Student: The target is Arabidopsis thaliana RNA polymerase II C-terminal domain phosphatase-like 3 (CPL3), and the binder is a nanobody.

Target sequence: FASQKLSLVLDIDHTLLNSAKFNEVESRHEEILRKKEEQDREKPYRHLFRFLHMGMWTKLRPGIWNFLEKASKLYELHLYTMGNKLYATEMAKLLDPKGVLFNGRVISKGDDGDPLDGDERVPKSKDLEGVMGMESSVVIIDDSVRVWPQHKMNLIAVERYLYFPCSRRQFGLLGPSLLEL

Starting nanobody: EVQLVESGGGLVQPGGSLTLSCAASGFTFSEYWLAWYRQAPGKKRELVAGIVNGGITFYDDSVKGRFTISRDNAKNSVYLQMNSLRAEDTAVYYCARIETSYGEGYFDVWGQGTLVTVSS

What does the site look like?

Tutor: It combines a largely hydrophobic patch, including Met54, Leu86 and Tyr87, with polar residues such as Lys21, Asn84 and Asp111. Numbering runs sequentially along each chain, without an antibody scheme. Every structure and binding outcome here is computed rather than measured.

Student: I'm tempted to drop the candidate with F58M and G103K. Would I miss a better binder?

Tutor: No, drop it; predicted binding declines. In the parent, our best design so far, CDR2's Phe58 rests against target Lys85, Leu86 and Thr89, while the backbone of CDR3's Gly103 hydrogen-bonds to target Tyr87. The candidate cannot be placed reliably, so losing the ring and crowding the loop are only possible explanations.

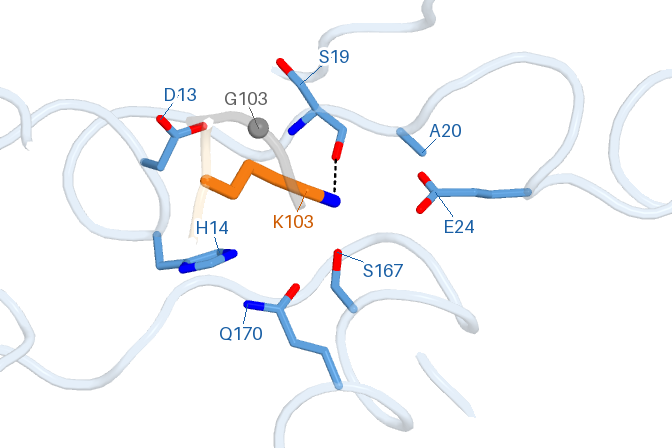
G103K near target Asp13, His14 and Glu24, with the old side chain gray, the new one orange and target residues blue. Throughout, dashed lines are the polar contacts of just the one model drawn; the text counts only contacts that most of the models share.

Student: Could F58Y with S101Y cost the binder some grip?

Tutor: No, the predicted grip is about the same, so the parent stays. Tyr58 keeps the contact with target Leu86 and hydrogen-bonds to His53 and Glu90. In CDR3, Tyr101 trades serine's bond to target Glu24 for bonds to His14 and Gln170. The pose shifts, however, and losses elsewhere may offset these gains.

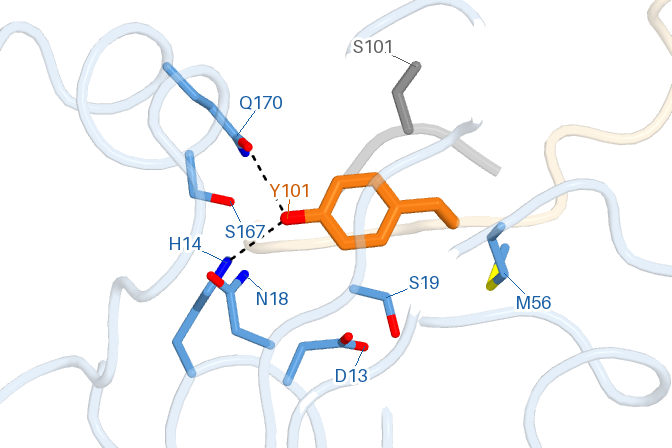
S101Y near target His14, Ser19 and Gln170, with the old binder laid onto the new pose.

Student: Which direction does affinity move with F58W and F107T?

Tutor: Sharply upward in the prediction, making this the new parent. Trp58 meets the same target residues as phenylalanine did, perhaps covering them more fully. In CDR3, Phe107 lay against target Gly110 and Asp111, whereas Thr107 only grazes the surface. Neither substitution can take the credit alone.

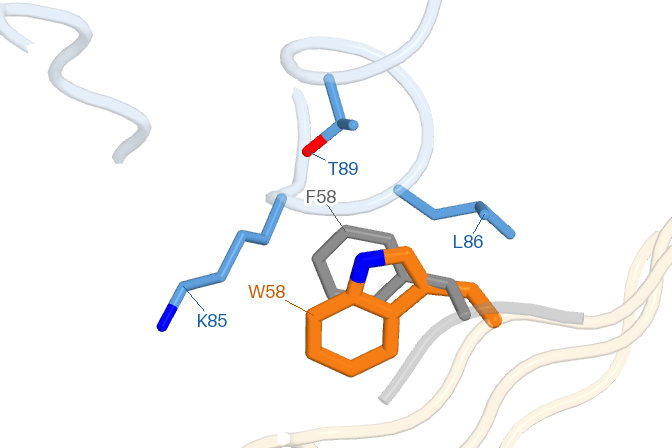
F58W beside target Lys85, Leu86 and Thr89.

Student: Does W33Q cost us anything?

Tutor: Yes, much of the predicted binding is lost, so Trp33 stays. This CDR1 ring sits against target Met54, Leu86 and Tyr87. The candidate yields no dependable structure, but a smaller, polar glutamine probably covers that hydrophobic patch poorly.

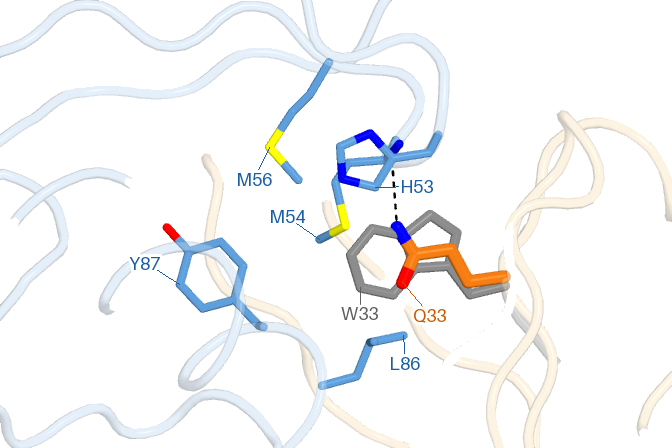
W33Q beside target Met54, Leu86 and Tyr87.

Student: Would I98V be a gain or a loss?

Tutor: Neither, by the prediction, and the parent stands. Ile98 in CDR3 leans on target Asn84, which the shorter valine scarcely reaches. That suggests a hydrocarbon contact with this polar residue contributes little.

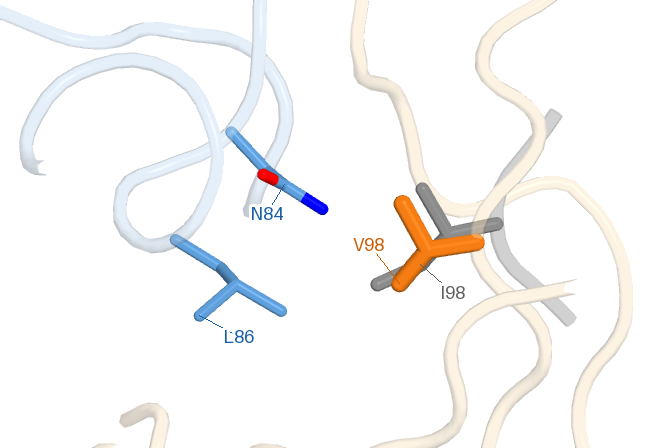
I98V beside target Asn84 and Leu86.

Student: If I drop G105L, am I missing a better binder?

Tutor: No, drop it; predicted binding falls steeply. Gly105 in CDR3 hydrogen-bonds to target Asn84, backbone to backbone. There is no trustworthy placement with leucine, but such a close approach may leave no room for its side chain.

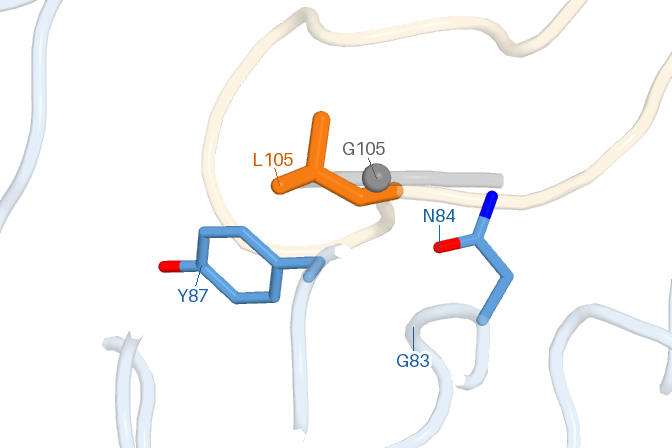
G105L beside target Gly83, Asn84 and Tyr87.

Student: Could I98T loosen the grip?

Tutor: No, the modelled grip tightens greatly, and this becomes the parent. Thr98 hydrogen-bonds to target Asn84, where isoleucine merely made contact. Valine is similar in size and made little difference, so the hydroxyl is the likely reason. Elsewhere, binder Trp33 gains contact with target Glu90, while binder Gly103 loses its bond to target Tyr87.

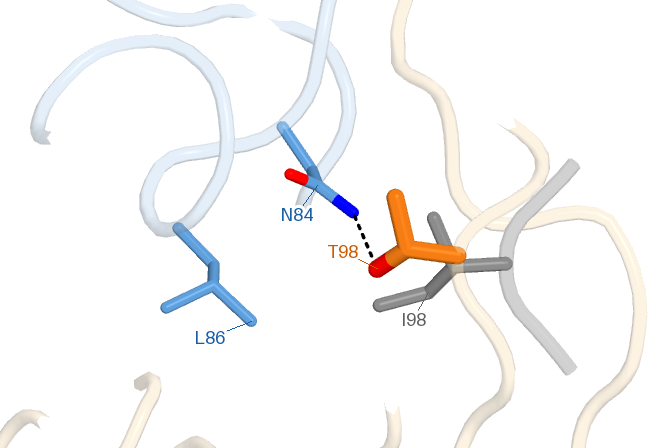
I98T beside target Asn84 and Leu86.

Student: Which way does affinity go with V52L and T100Q?

Tutor: Slightly downward in the prediction, so neither is kept. In CDR2, Val52 touches target His53, and leucine also reaches Met54, Leu86 and Glu90. In CDR3, Gln100 retains contact with target Met56, adding Lys21 and a bond to the Met54 backbone. Perhaps outweighing this, binder Gly54 loses its backbone bond to target His53, and binder Glu104 nears the likewise negative target Asp13.

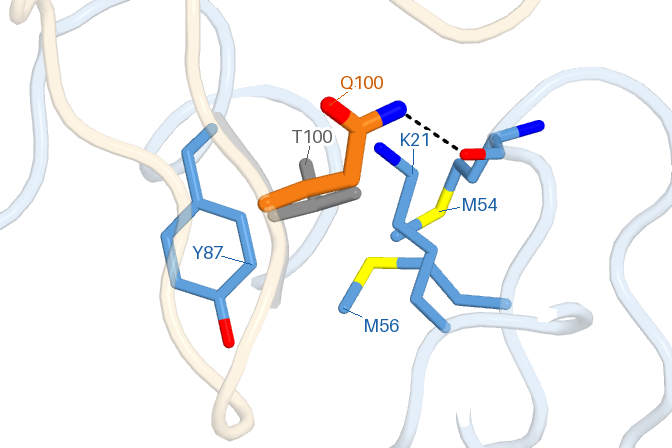
T100Q beside target Lys21, Met54 and Met56.

Student: Do W33F, V52W and S101N together cost any binding?

Tutor: Yes, the predicted loss is large, and the parent stays. Phe33 still meets target Met54 and Leu86 but gives up Met56, Tyr87 and Glu90. Lacking tryptophan's ring NH, it also loses the bond to the target Met54 backbone. Trp52 reaches further than valine, and Asn101, like serine, only brushes target Lys21 and Glu24. I suspect position 33, though it isn't isolated here.

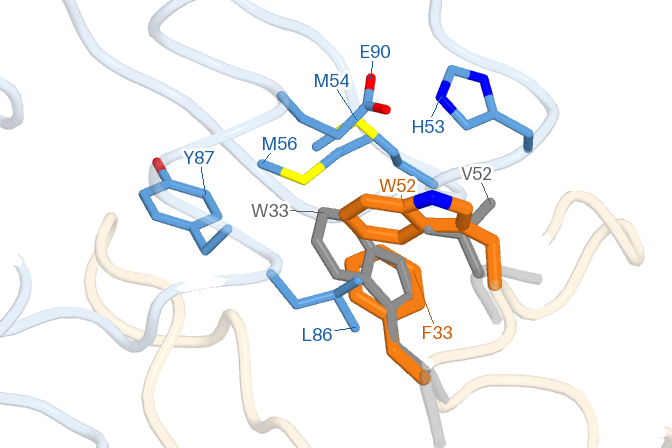
W33F and V52W beside target His53, Met54, Leu86 and Glu90.

Student: Would G50W, T98S and S101K be a gain or a loss?

Tutor: A large predicted loss, so none carries forward. The parent's Gly50, in CDR2, lies just within reach of target Leu86, Thr98 bonds to target Asn84, and binder Ser101 skims target Lys21 and Glu24. Tryptophan might crowd the interface, but the candidate's structure is too uncertain to assign a cause.

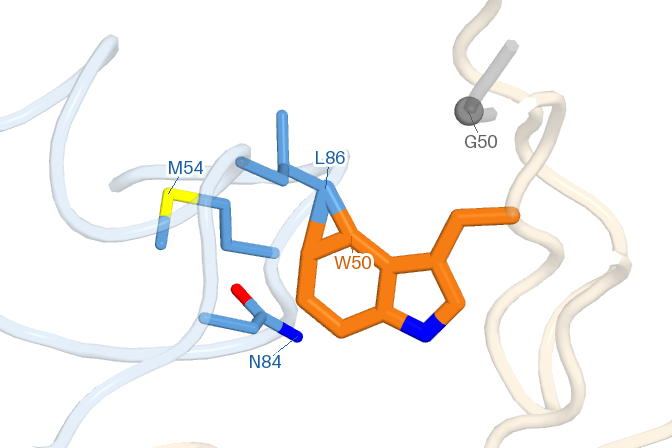
G50W beside target Met54, Asn84 and Leu86.

Student: I'm tempted to drop the candidate with V52Y, N53S and I56S. Would I be missing anything?

Tutor: Yes, keep it as the new parent; it is predicted to bind slightly better. Tyr52 extends from target His53 to Met54, Leu86 and Glu90, as leucine and tryptophan did, but also hydrogen-bonds to Glu90 and the Leu86 backbone. Ser53 bonds to the target backbone at Met54, where asparagine bonded at His53, and Ser56 preserves isoleucine's contact with target His53. Tyrosine's hydroxyl may help, but the gain belongs to the combination.

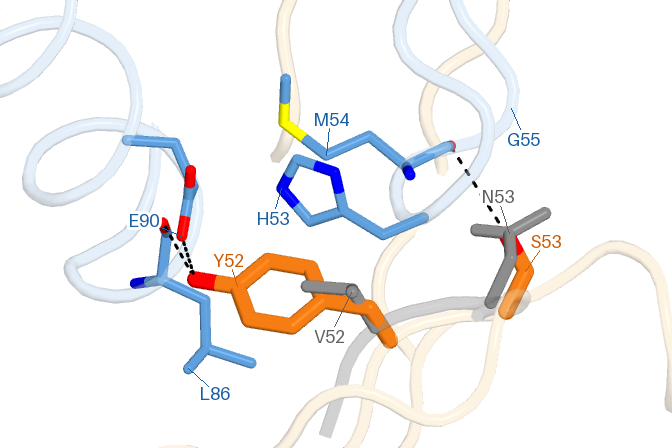
V52Y and N53S beside target His53, Met54, Leu86 and Glu90.

Student: Could W33I with Y106W cost some grip?

Tutor: Yes, the predicted grip loosens, and we keep the parent. Ile33 retains only the contact with target Met54, losing the backbone bond and the rest of tryptophan's patch. Either ring at CDR3 position 106 hardly engages the target. Hydrophobicity alone therefore seems insufficient at 33.

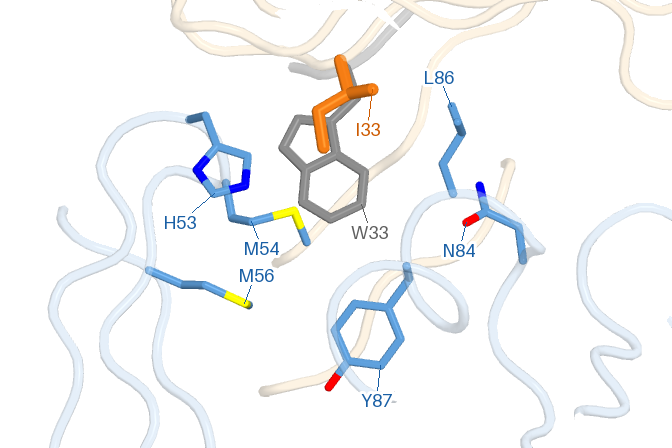
W33I beside target Met54, Met56, Leu86 and Tyr87.

Student: Where does affinity move with S53N, S56I and W58K?

Tutor: Far downward in the prediction, so the parent stands. The parent's serines meet target Met54 and His53, and Trp58 lies against target Lys85 and Leu86. No reliable complex emerges for the candidate. Since Asn53 and Ile56 served in earlier parents, I suspect Lys58, which replaces a ring with a positive charge near target Lys85, but that is an inference.

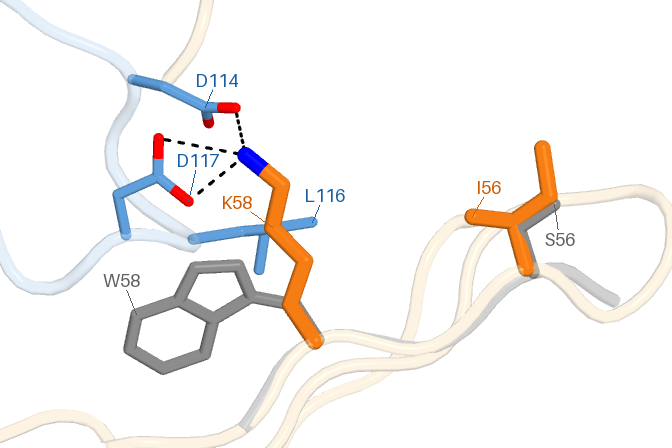
W58K and S56I with target Asp114, Leu116 and Asp117, the old binder laid onto the new pose.

Student: Does Y102N cost us anything?

Tutor: No, predicted binding holds about level, and the parent stays. Both residues at this CDR3 position touch target Gln170 and bond through their backbone to target Glu24, so the ring appears dispensable.

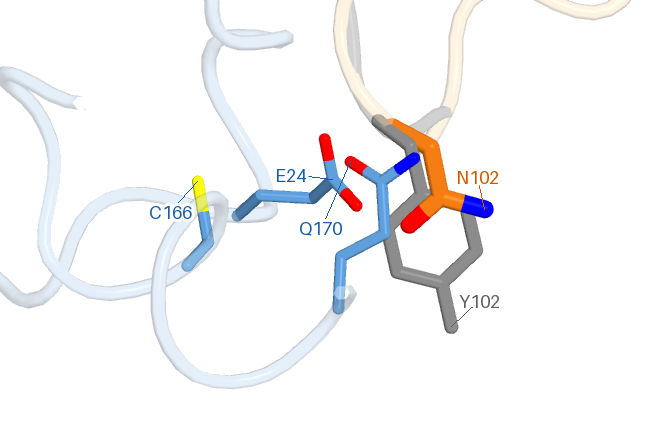
Y102N beside target Glu24, Cys166 and Gln170.

Student: Which design ranks highest overall?

Tutor: The one carrying V52Y, N53S, I56S, F58W, I98T and F107T. It is predicted to bind far better than the start, with a confidently modelled interface.

Final sequence: EVQLVESGGGLVQPGGSLTLSCAASGFTFSEYWLAWYRQAPGKKRELVAGIYSGGSTWYDDSVKGRFTISRDNAKNSVYLQMNSLRAEDTAVYYCARTETSYGEGYTDVWGQGTLVTVSS

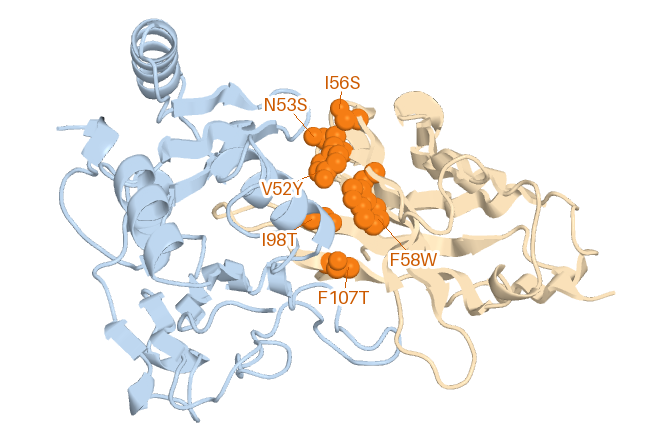
The whole final complex, with the target pale blue, the binder pale orange and side chains that differ from the start as orange spheres.

Student: So what does this target want from a binder?

Tutor: The predictions favor large aromatics around target Leu86: Trp33, which also covers target Met54, Met56 and Tyr87; Trp58, beside target Lys85; and Tyr52, which bonds to target Glu90. Support for Trp58 and Tyr52 comes only from combined substitutions.

At target Asn84, they favor small hydrogen-bonding partners: Thr98 most clearly, the Gly105 backbone, and Thr107 in the final model. Binder Glu99 adds a salt bridge to target Lys21, while framework Tyr37 and Trp110 meet target Asp111 and Pro115, respectively.

They argue against shrinking Trp33 or putting bulk at 105 and, less certainly, against bulk at 50 or 103 and losing the ring at 58. Extra contacts alone don't ensure better predicted binding; matching each side chain's chemistry to its partner appears to matter more.